# A helical minibinder against a bacterial PDZ domain-containing protein

We begin with an 87-residue, three-helix minibinder that lies across the surface loops of its target, a bacterial PDZ domain-containing protein. The structures and outcomes we will look at all come from model predictions, and none from experiment.

Starting design: MNYLKIFDLLVEYLETEADMYKIMFEKLVKDKKKLKAILKLKKNYKKDLKNLKKKFKKGKISFEEAQAMKDMISAKSTEKYKKIVNQ

Target: MQILIYKTDLSVDRAPGWLAPTAPVRLRLEADGSVGAYADRPAGLFGLRPGGPVRIGALTGQARDLLAPALETGAALRVRVVELVPTQLAPDGRARIAVSVWGDPDRLRRLSPLLETLPPSEAEK

A model of the two together, with the target as the first chain:
């Protein structure tokens, strides 16, 4: 895997209090064509409430267009929170969440012509 | 990005959740000895989180180490809770 998108902002639905930088994110192609971003809520104190996926936002614009074909075919992606401004720290009260996306560029080039400008990865082995 | 402030908010989130559960335990746990033990466990959990936050603020551990230690504190507290309720 190599880096495909160094940083892209989400259209934020929510920035939960348990969300932190480095958190893994799962992308999902939704029925309406959006690419939803999900983070895993940890189990509650003492295990009293199971954790689970929570939609924190969506990819939009070019980032959505580049990655949606890969999601249709189940291509492996690694997505992490790389910037986080929680609501409490945001000057306008609107949280910011940005993610990085890692994947296999050769596989994605076959699925998305927009990725043909990306250099081949040498990070594998 | 301000990791100190972010970690303060994460700890505050966990402390708030613990306080919400105090109300639930007082309503639902009928055995007075078990209730006392659970409430002491919650107090110790919050103390451990405060000590972790101090260690991170002093620069003795990284943000990633602080997150791992937070998870460890939660796991140990969960094990103790299970022992209390299964007595």
């Amino acid at each position: 895997m190599q880096i495909l998108i160094y940083k892209t902002d989400l259209s934020v639905d929510r920035a939960p209090g348990w969300l932190a930088p480095t958190a893994p994110v799962r992308l999902r192609l939704e029925a309406d064509g959006s690419v939803g971003a999900y983070a895993d809520r940890p189990a509650g104190l003492f295990g009293l409430r199971p954790g689970g996926p929570v939609r924190i936002g969506a990819l939009t614009g070019q980032a959505r267009d580049l990655l949606a074909p890969a999601l249709e075919t189940g291509a492996a992606l690694r997505v992490r929170v790389v910037e986080l401004v929680p609501t409490q720290l945001a000057p306008d009260g609107r949280a910011r969440i940005a993610v990085s996306v890692w994947g296999d560029p050769d596989r994605l080039r076959r699925l998305s012509p927009l990725l043909e400008t990306l250099p081949p990865s040498e990070a594998e082995k | 990005m301000n990791y100190l402030k972010i970690f303060d908010l994460l700890v505050e989130y966990l402390e708030t959740e613990a306080d919400m559960y105090k109300i639930m335990f007082e309503k639902l746990v009928k055995d007075k000895k078990k209730l006392k033990a659970i409430l002491k466990l919650k107090k110790n959990y919050k103390k451990d989180l405060k000590n972790l936050k101090k260690k991170f603020k002093k620069g003795k551990i990284s943000f990633e180490e602080a997150q791992a230690m937070k998870d460890m504190i939660s796991a140990k507290s969960t094990e103790k809770y299970k022992k209390i309720v299964n007595q």

The binder's first helix spans the site. At its N-terminal end, M1, I6 and L9 cover a patch formed by target P21, L84, P86 and Q88. Next, binder L10 and Y13 meet target W18. Binder E17 then hydrogen-bonds to the backbone of target L45 and forms a salt bridge with target R49. Finally, side chains from all three helices gather around the target's greasy L45, F46 and L48.

Each step makes substitutions in the baseline, the best design so far, and is judged against it.

## E17D and L41M

This first pair ranks far worse, and the model cannot place the variant reliably. Aspartate keeps E17's charge but is one carbon shorter, so it may not reach the target's L45 backbone and R49. Methionine also replaces a leucine that rests on target F46, so either substitution could be responsible. We keep the starting design.

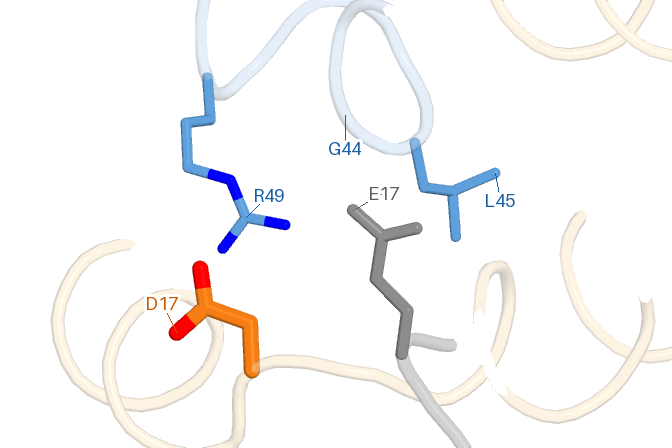
E17D laid onto the earlier pose, with the old side chain gray, the new one orange, and target G44, L45 and R49 blue. The close-ups each come from a single predicted structure, whose polar contacts are dashed; some don't hold up in repeat predictions, and the text doesn't count them.

## Y13Q and Y81M

Predicted binding is essentially unchanged, and the baseline stays. Glutamine gives up the tyrosine's contact with target W18 but hydrogen-bonds to that residue's backbone. Methionine holds target F46 and lets go of L48. Around F46, binder F25, L41 and S77 withdraw, while Y21 moves in and T78 gains a backbone hydrogen bond. The trades appear to cancel.

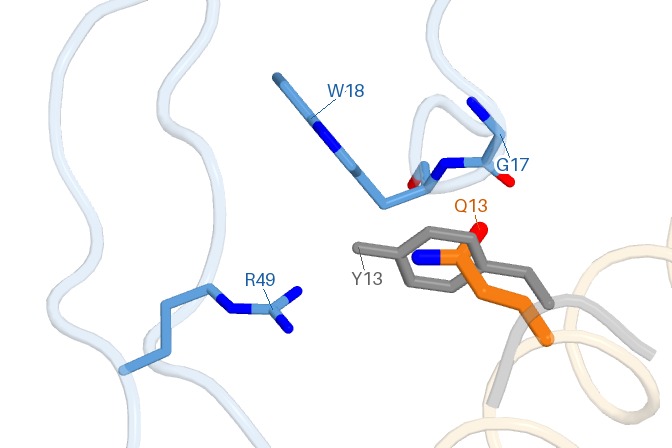
Y13Q beside target G17, W18 and R49.

## L10N, S74F and T78N

Together these rank better and become the baseline. Where leucine leaned on target W18, asparagine hydrogen-bonds to the backbone of target G17 and L19. Phenylalanine covers target G44 and L45, where serine had no lasting contact. Binder N78 stays against target F46 and adds a hydrogen bond to its backbone.

Exposed loop backbone suits an amide, and glycine leaves room for a ring, so each could help, although we cannot divide the credit. Notice that the gain comes even as binder E17 loses its salt bridge.

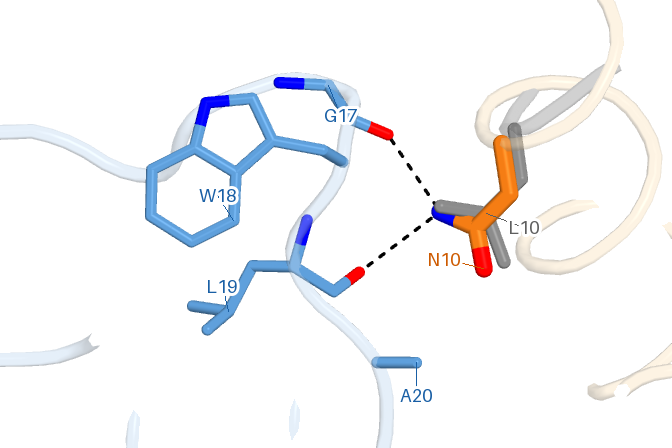
L10N with target G17, W18, L19 and A20.

## K5R, E17D and F74L

Here we see a large predicted loss, with no trustworthy pose, so none is kept. Arginine replaces a lysine lying against target L89, and leucine offers target G44 and L45 less surface than the ring. E17D again shortens the side chain that bonds to the target's L45 backbone. Its recurrence makes it a suspect, without isolating it.

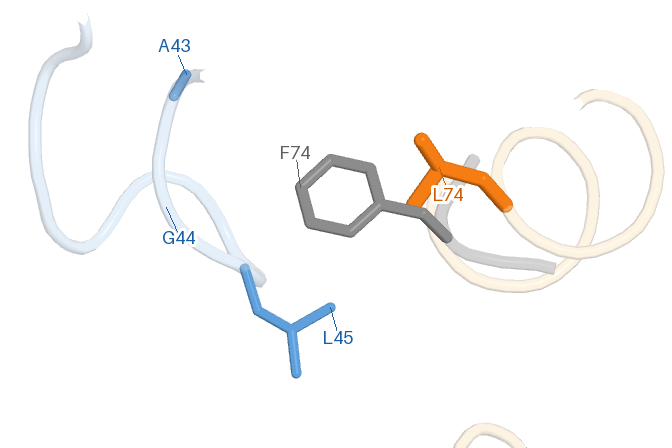
F74L laid onto the earlier pose, near target A43, G44 and L45.

## Y21F and Y81F

Predicted binding is improved, and we carry both forward. Each substitution removes only a hydroxyl. Binder F21 still touches target L45 and L48, and F81 still touches target F46, while binder E17 regains its salt bridge with target R49. A plain ring may sit more comfortably between leucines at position 21, though the contacts at the substituted positions do not explain the gain.

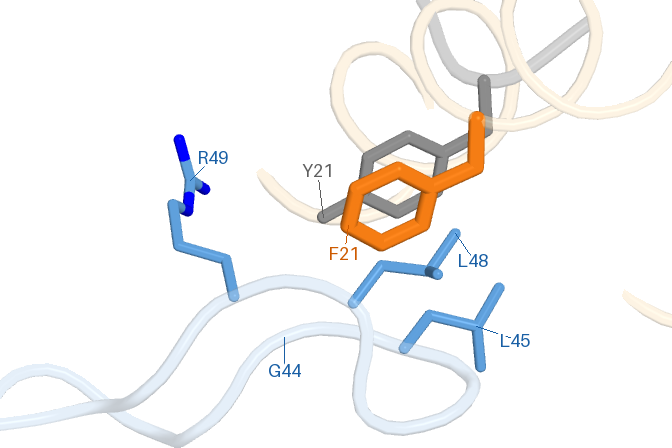
Y21F among target G44, L45, L48 and R49.

## N10G and E17K

The variant underperforms badly in silico and has no dependable placement, so we set it aside. Glycine removes the amide that bonds to the backbone of target G17 and L19, and it tends to loosen a helix. Lysine puts a positive charge where glutamate paired with target R49. Either could plausibly undo the interface.

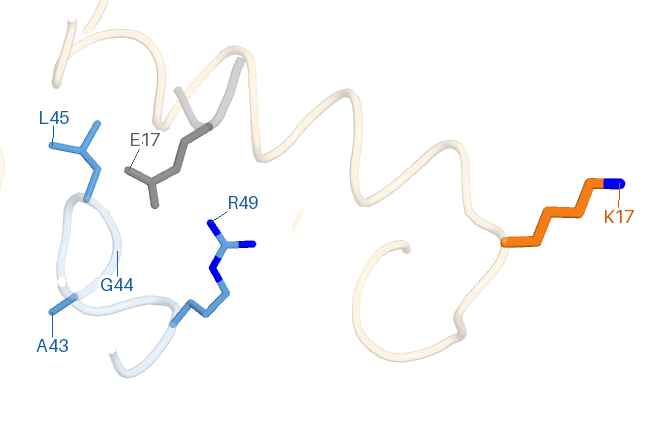
E17K laid onto the earlier pose, facing target G44, L45 and R49.

## L9F and F21L

These rank far worse, and the baseline holds. Phenylalanine keeps the leucine's contacts with target P86 and Q88 and adds G17, while binder L21 still meets target L45 and L48. Nearby, though, binder I6 loses target A20 and P86. The larger residue at position 9 may shift the helix, or the smaller one at 21 may fill its space less well.

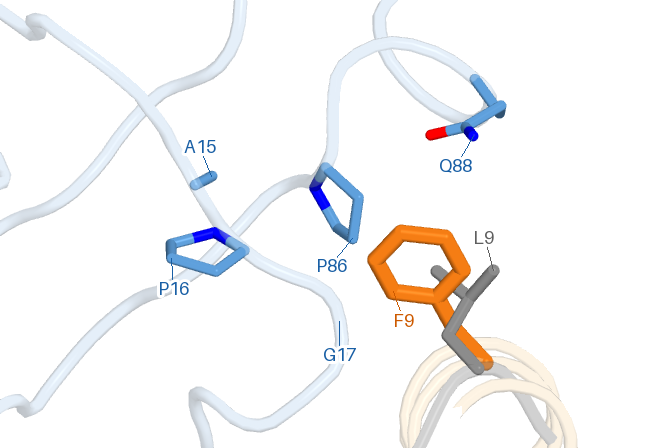
L9F near target G17, P86 and Q88.

## Y13P and E17D

Predicted binding is sharply reduced, with no convincing complex, and both are dropped. Proline removes the ring lying against target W18 and breaks the helix's backbone hydrogen bonding. One turn along, aspartate again shortens the reach toward target L45 and R49. Proline alone could account for this, so we learn little more about aspartate.

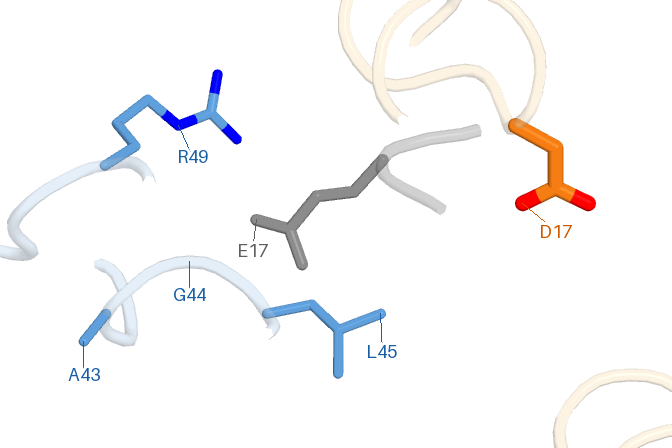
E17D laid onto the earlier pose, with target G44, L45 and R49.

## L9D, F25W and S77Y

This trio brings a large predicted loss and leaves the pose uncertain, so we keep the baseline. Aspartate puts a charge where leucine covered target P86 and Q88. Tryptophan enlarges a ring already against target F46 and L48, and tyrosine replaces a serine that only grazed F46. A poorly solvated charge and crowding are both possible causes.

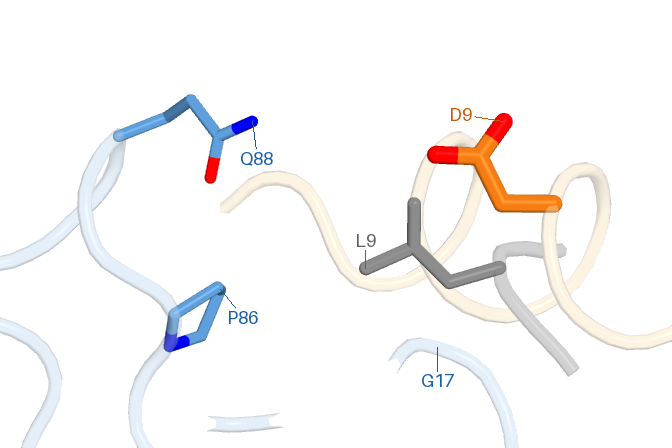
L9D beside target G17, P86 and Q88.

## K5L and Q67E

The pair ranks far worse and is discarded. Leucine touches target L89, just as lysine did. Binder Q67 only brushed target A20, and glutamate makes no consistent contact. Elsewhere, binder I6 loses target A20 and Y13 gains target G17. These small shifts do not explain so large a drop.

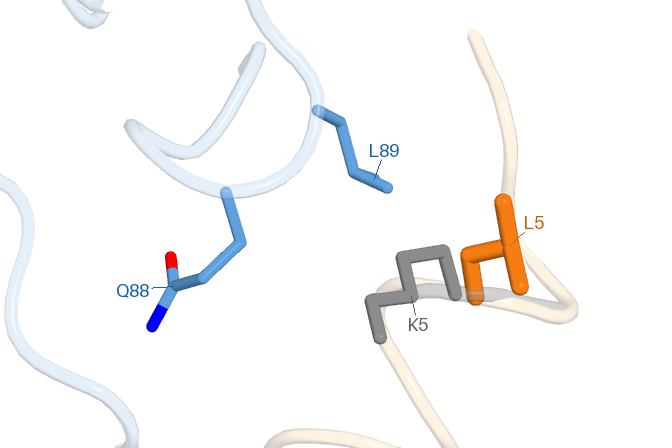
K5L next to target Q88 and L89.

## I6V and F25Y

Two conservative substitutions underperform by a wide margin in silico, with no reliable pose, and neither stays. Binder I6 nestles among target A20, P21, L84 and P86, where valine, a carbon smaller, may leave a gap. Tyrosine brings a hydroxyl toward target F46 and L48, where it may lack a partner.

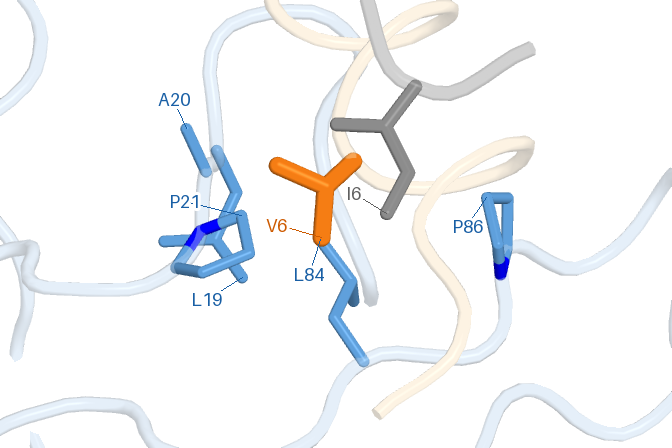
I6V laid onto the earlier pose, among target A20, P21, L84 and P86.

## F63W and F81Y

This variant ranks about level with the baseline, which we retain. Tryptophan keeps the phenylalanine's contact with target P21 and extends to A20, but binder I6 loses A20, so contact seems to be redistributed more than added. At position 81, tyrosine meets target F46 as phenylalanine did.

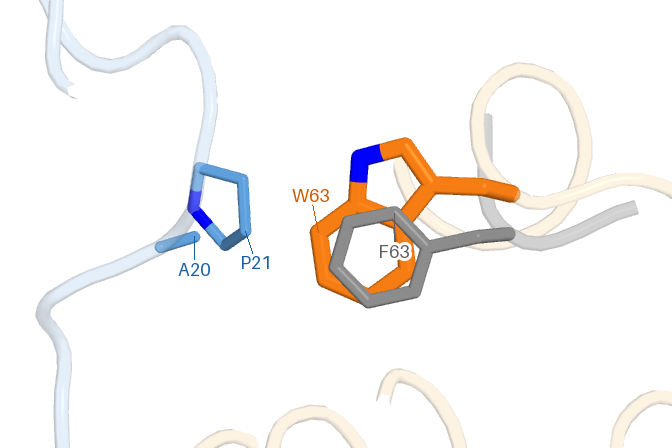
F63W with target A20 and P21.

## Y3Q, E17G and F81Y

Predicted binding falls steeply, the model settles on no clear arrangement, and the baseline remains. Glutamine removes a ring from target P21. Glycine strips away the side chain that engaged target G44, L45 and R49. Because F81Y, facing target F46, was just tolerated in another combination, the other two are likelier causes.

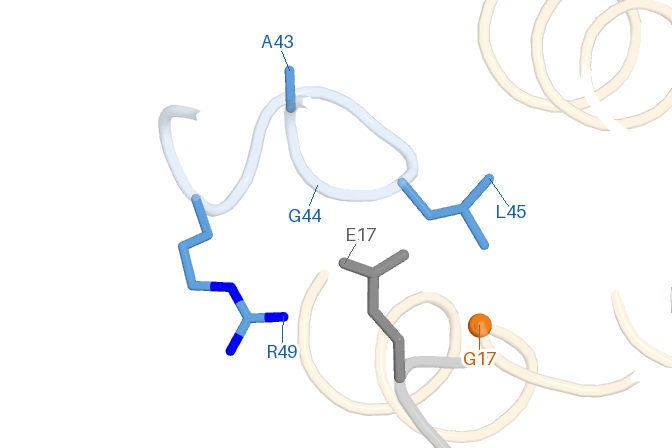
E17G laid onto the earlier pose, near target G44, L45 and R49.

## L9Y and F21K

The result is a large predicted loss, and we keep neither. Tyrosine retains target Q88 but trades the leucine's P86 contact for G17. Lysine abandons target L45 and L48, as we might expect of a charge facing leucines. Binder E17 also loses target G44 and its bond to the L45 backbone, suggesting that the disturbance spreads along the helix.

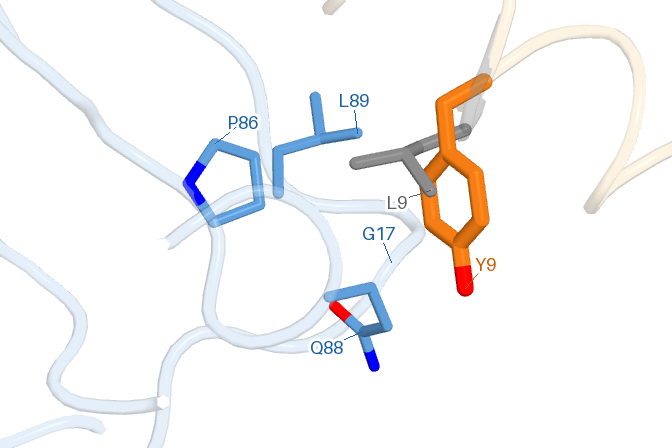
L9Y with target G17, P86, Q88 and L89.

## N78T and F81Y

This pair outperforms the baseline in silico and replaces it. Both restore starting residues. Threonine gives up the hydrogen bond to target F46's backbone but stays against that residue, and tyrosine reaches target L48 as well as F46. Binder A18 and F25 gain target L45, and N10 gains target W18.

Closer overall packing may outweigh the lost bond. Notice, too, that a substitution belonging to an earlier gain need not have caused it.

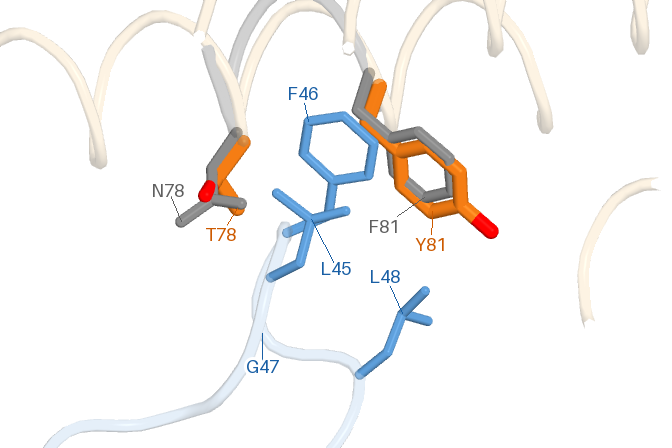
N78T and F81Y around target L45, F46, G47 and L48.

## N10I, S77T and T78M

The ranking is far worse, so the baseline stands. Isoleucine touches target A20 but cannot make the asparagine's hydrogen bonds to the backbone of target G17 and L19. Binder T77 shifts from target F46 to L45, and M78 touches both. Binder I6 also loses target A20 and L84. Losing the polar anchor is a plausible cause, though not an isolated one.

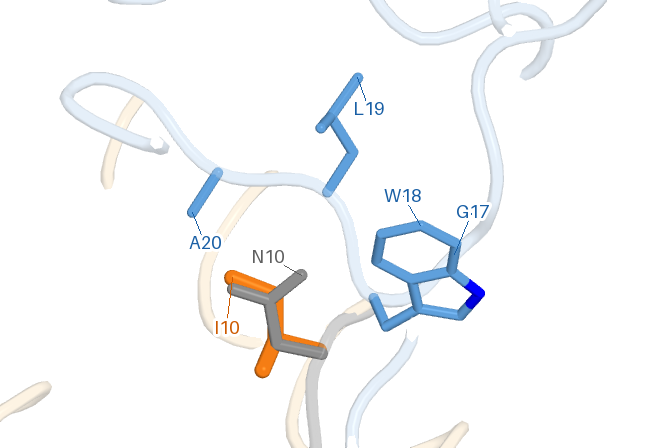
N10I beside target G17, W18, L19 and A20.

## M1V, L9S and T78L

Predicted binding is greatly reduced, and all three are dropped. Valine only skims target P21 and L84, where methionine covered those and E83. Serine leaves target P86 and Q88 for G17, and binder L78 moves from target F46 to L45. Binder Y13 finds new contacts, but E17 loses its salt bridge and F21 loses target L45. Smaller N-terminal side chains may let the helix slip.

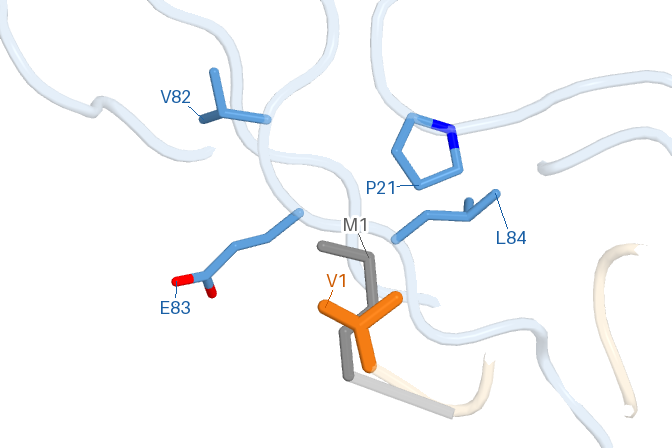
M1V near target P21, V82, E83 and L84.

## Y13N and Y81F

We get a large predicted loss without a credible pose, and the baseline is unchanged. Binder Y13 rests on target W18 and hydrogen-bonds to target R41. Asparagine may be too short for either, or for the backbone bond that the longer glutamine made earlier. Y81F alters a contact with target F46 and L48, but it once accompanied a gain, so suspicion leans toward Y13N.

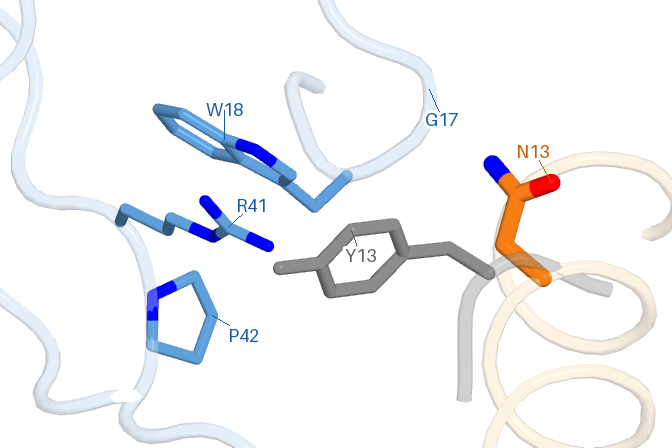
Y13N with target G17, W18, R41 and P42.

## L9K and I38M

These rank far worse and are not kept. Lysine loses the leucine's hold on target P86 and only grazes G17 and Q88. Binder I38 had a marginal contact with target F46, and methionine has no persistent one. Binder I6, N10 and A18 also lose contacts. Since I38 contributed so little contact, the charge at position 9 seems the likelier problem.

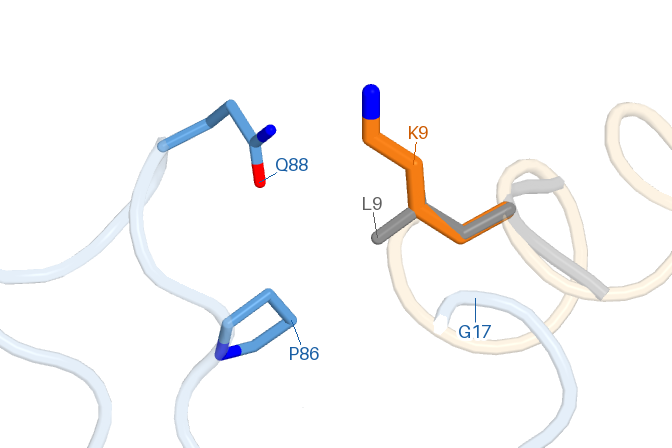
L9K near target G17, P86 and Q88.

## The design we arrive at

The best design overall is the one produced by N78T and F81Y. It ranks far better than the start and has a confidently predicted interface, yet its only net substitutions are L10N, Y21F and S74F.

Final design: MNYLKIFDLNVEYLETEADMFKIMFEKLVKDKKKLKAILKLKKNYKKDLKNLKKKFKKGKISFEEAQAMKDMIFAKSTEKYKKIVNQ

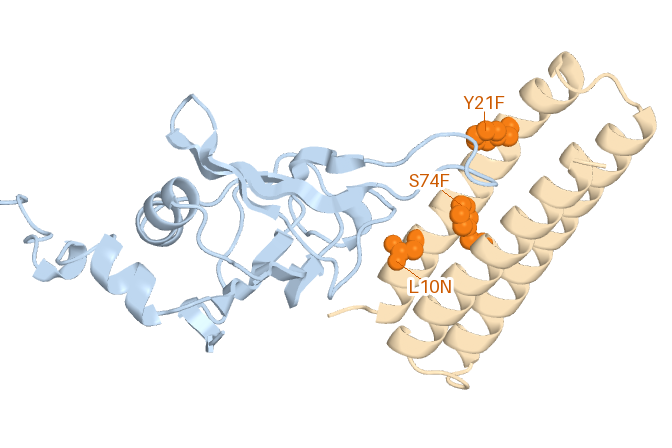
The final complex, with the target pale blue, the binder pale orange, and side chains that differ from the start as orange spheres.

## What this target wants

The predictions favor two hydrophobic patches with polar anchors between them. Because substitutions always came in groups, each positional preference is an inference.

At the patch around target P21 and P86, they favor binder M1, I6 and L9. Position 9 seems to need a medium-sized aliphatic residue, since every variant with an aromatic, charged or small polar replacement ranks far worse.

In the middle, they favor asparagine at binder position 10, bonding to the target's loop backbone, and tyrosine at 13, with glutamine tolerated in one combination. Position 17 favors glutamate, which finally pairs with target R41 and R49 and bonds to the target's L45 backbone. Every variant that replaces it loses a reliable pose.

Around target G44, L45, F46 and L48, they favor phenylalanines at binder positions 21, 25 and 74, with T78 and Y81 alongside. Position 81 appears more forgiving than its neighbors.

What the predictions discourage is charge against the hydrophobic patches, shortened polar anchors, glycine or proline in the first helix, and extra bulk where the fit already looks close.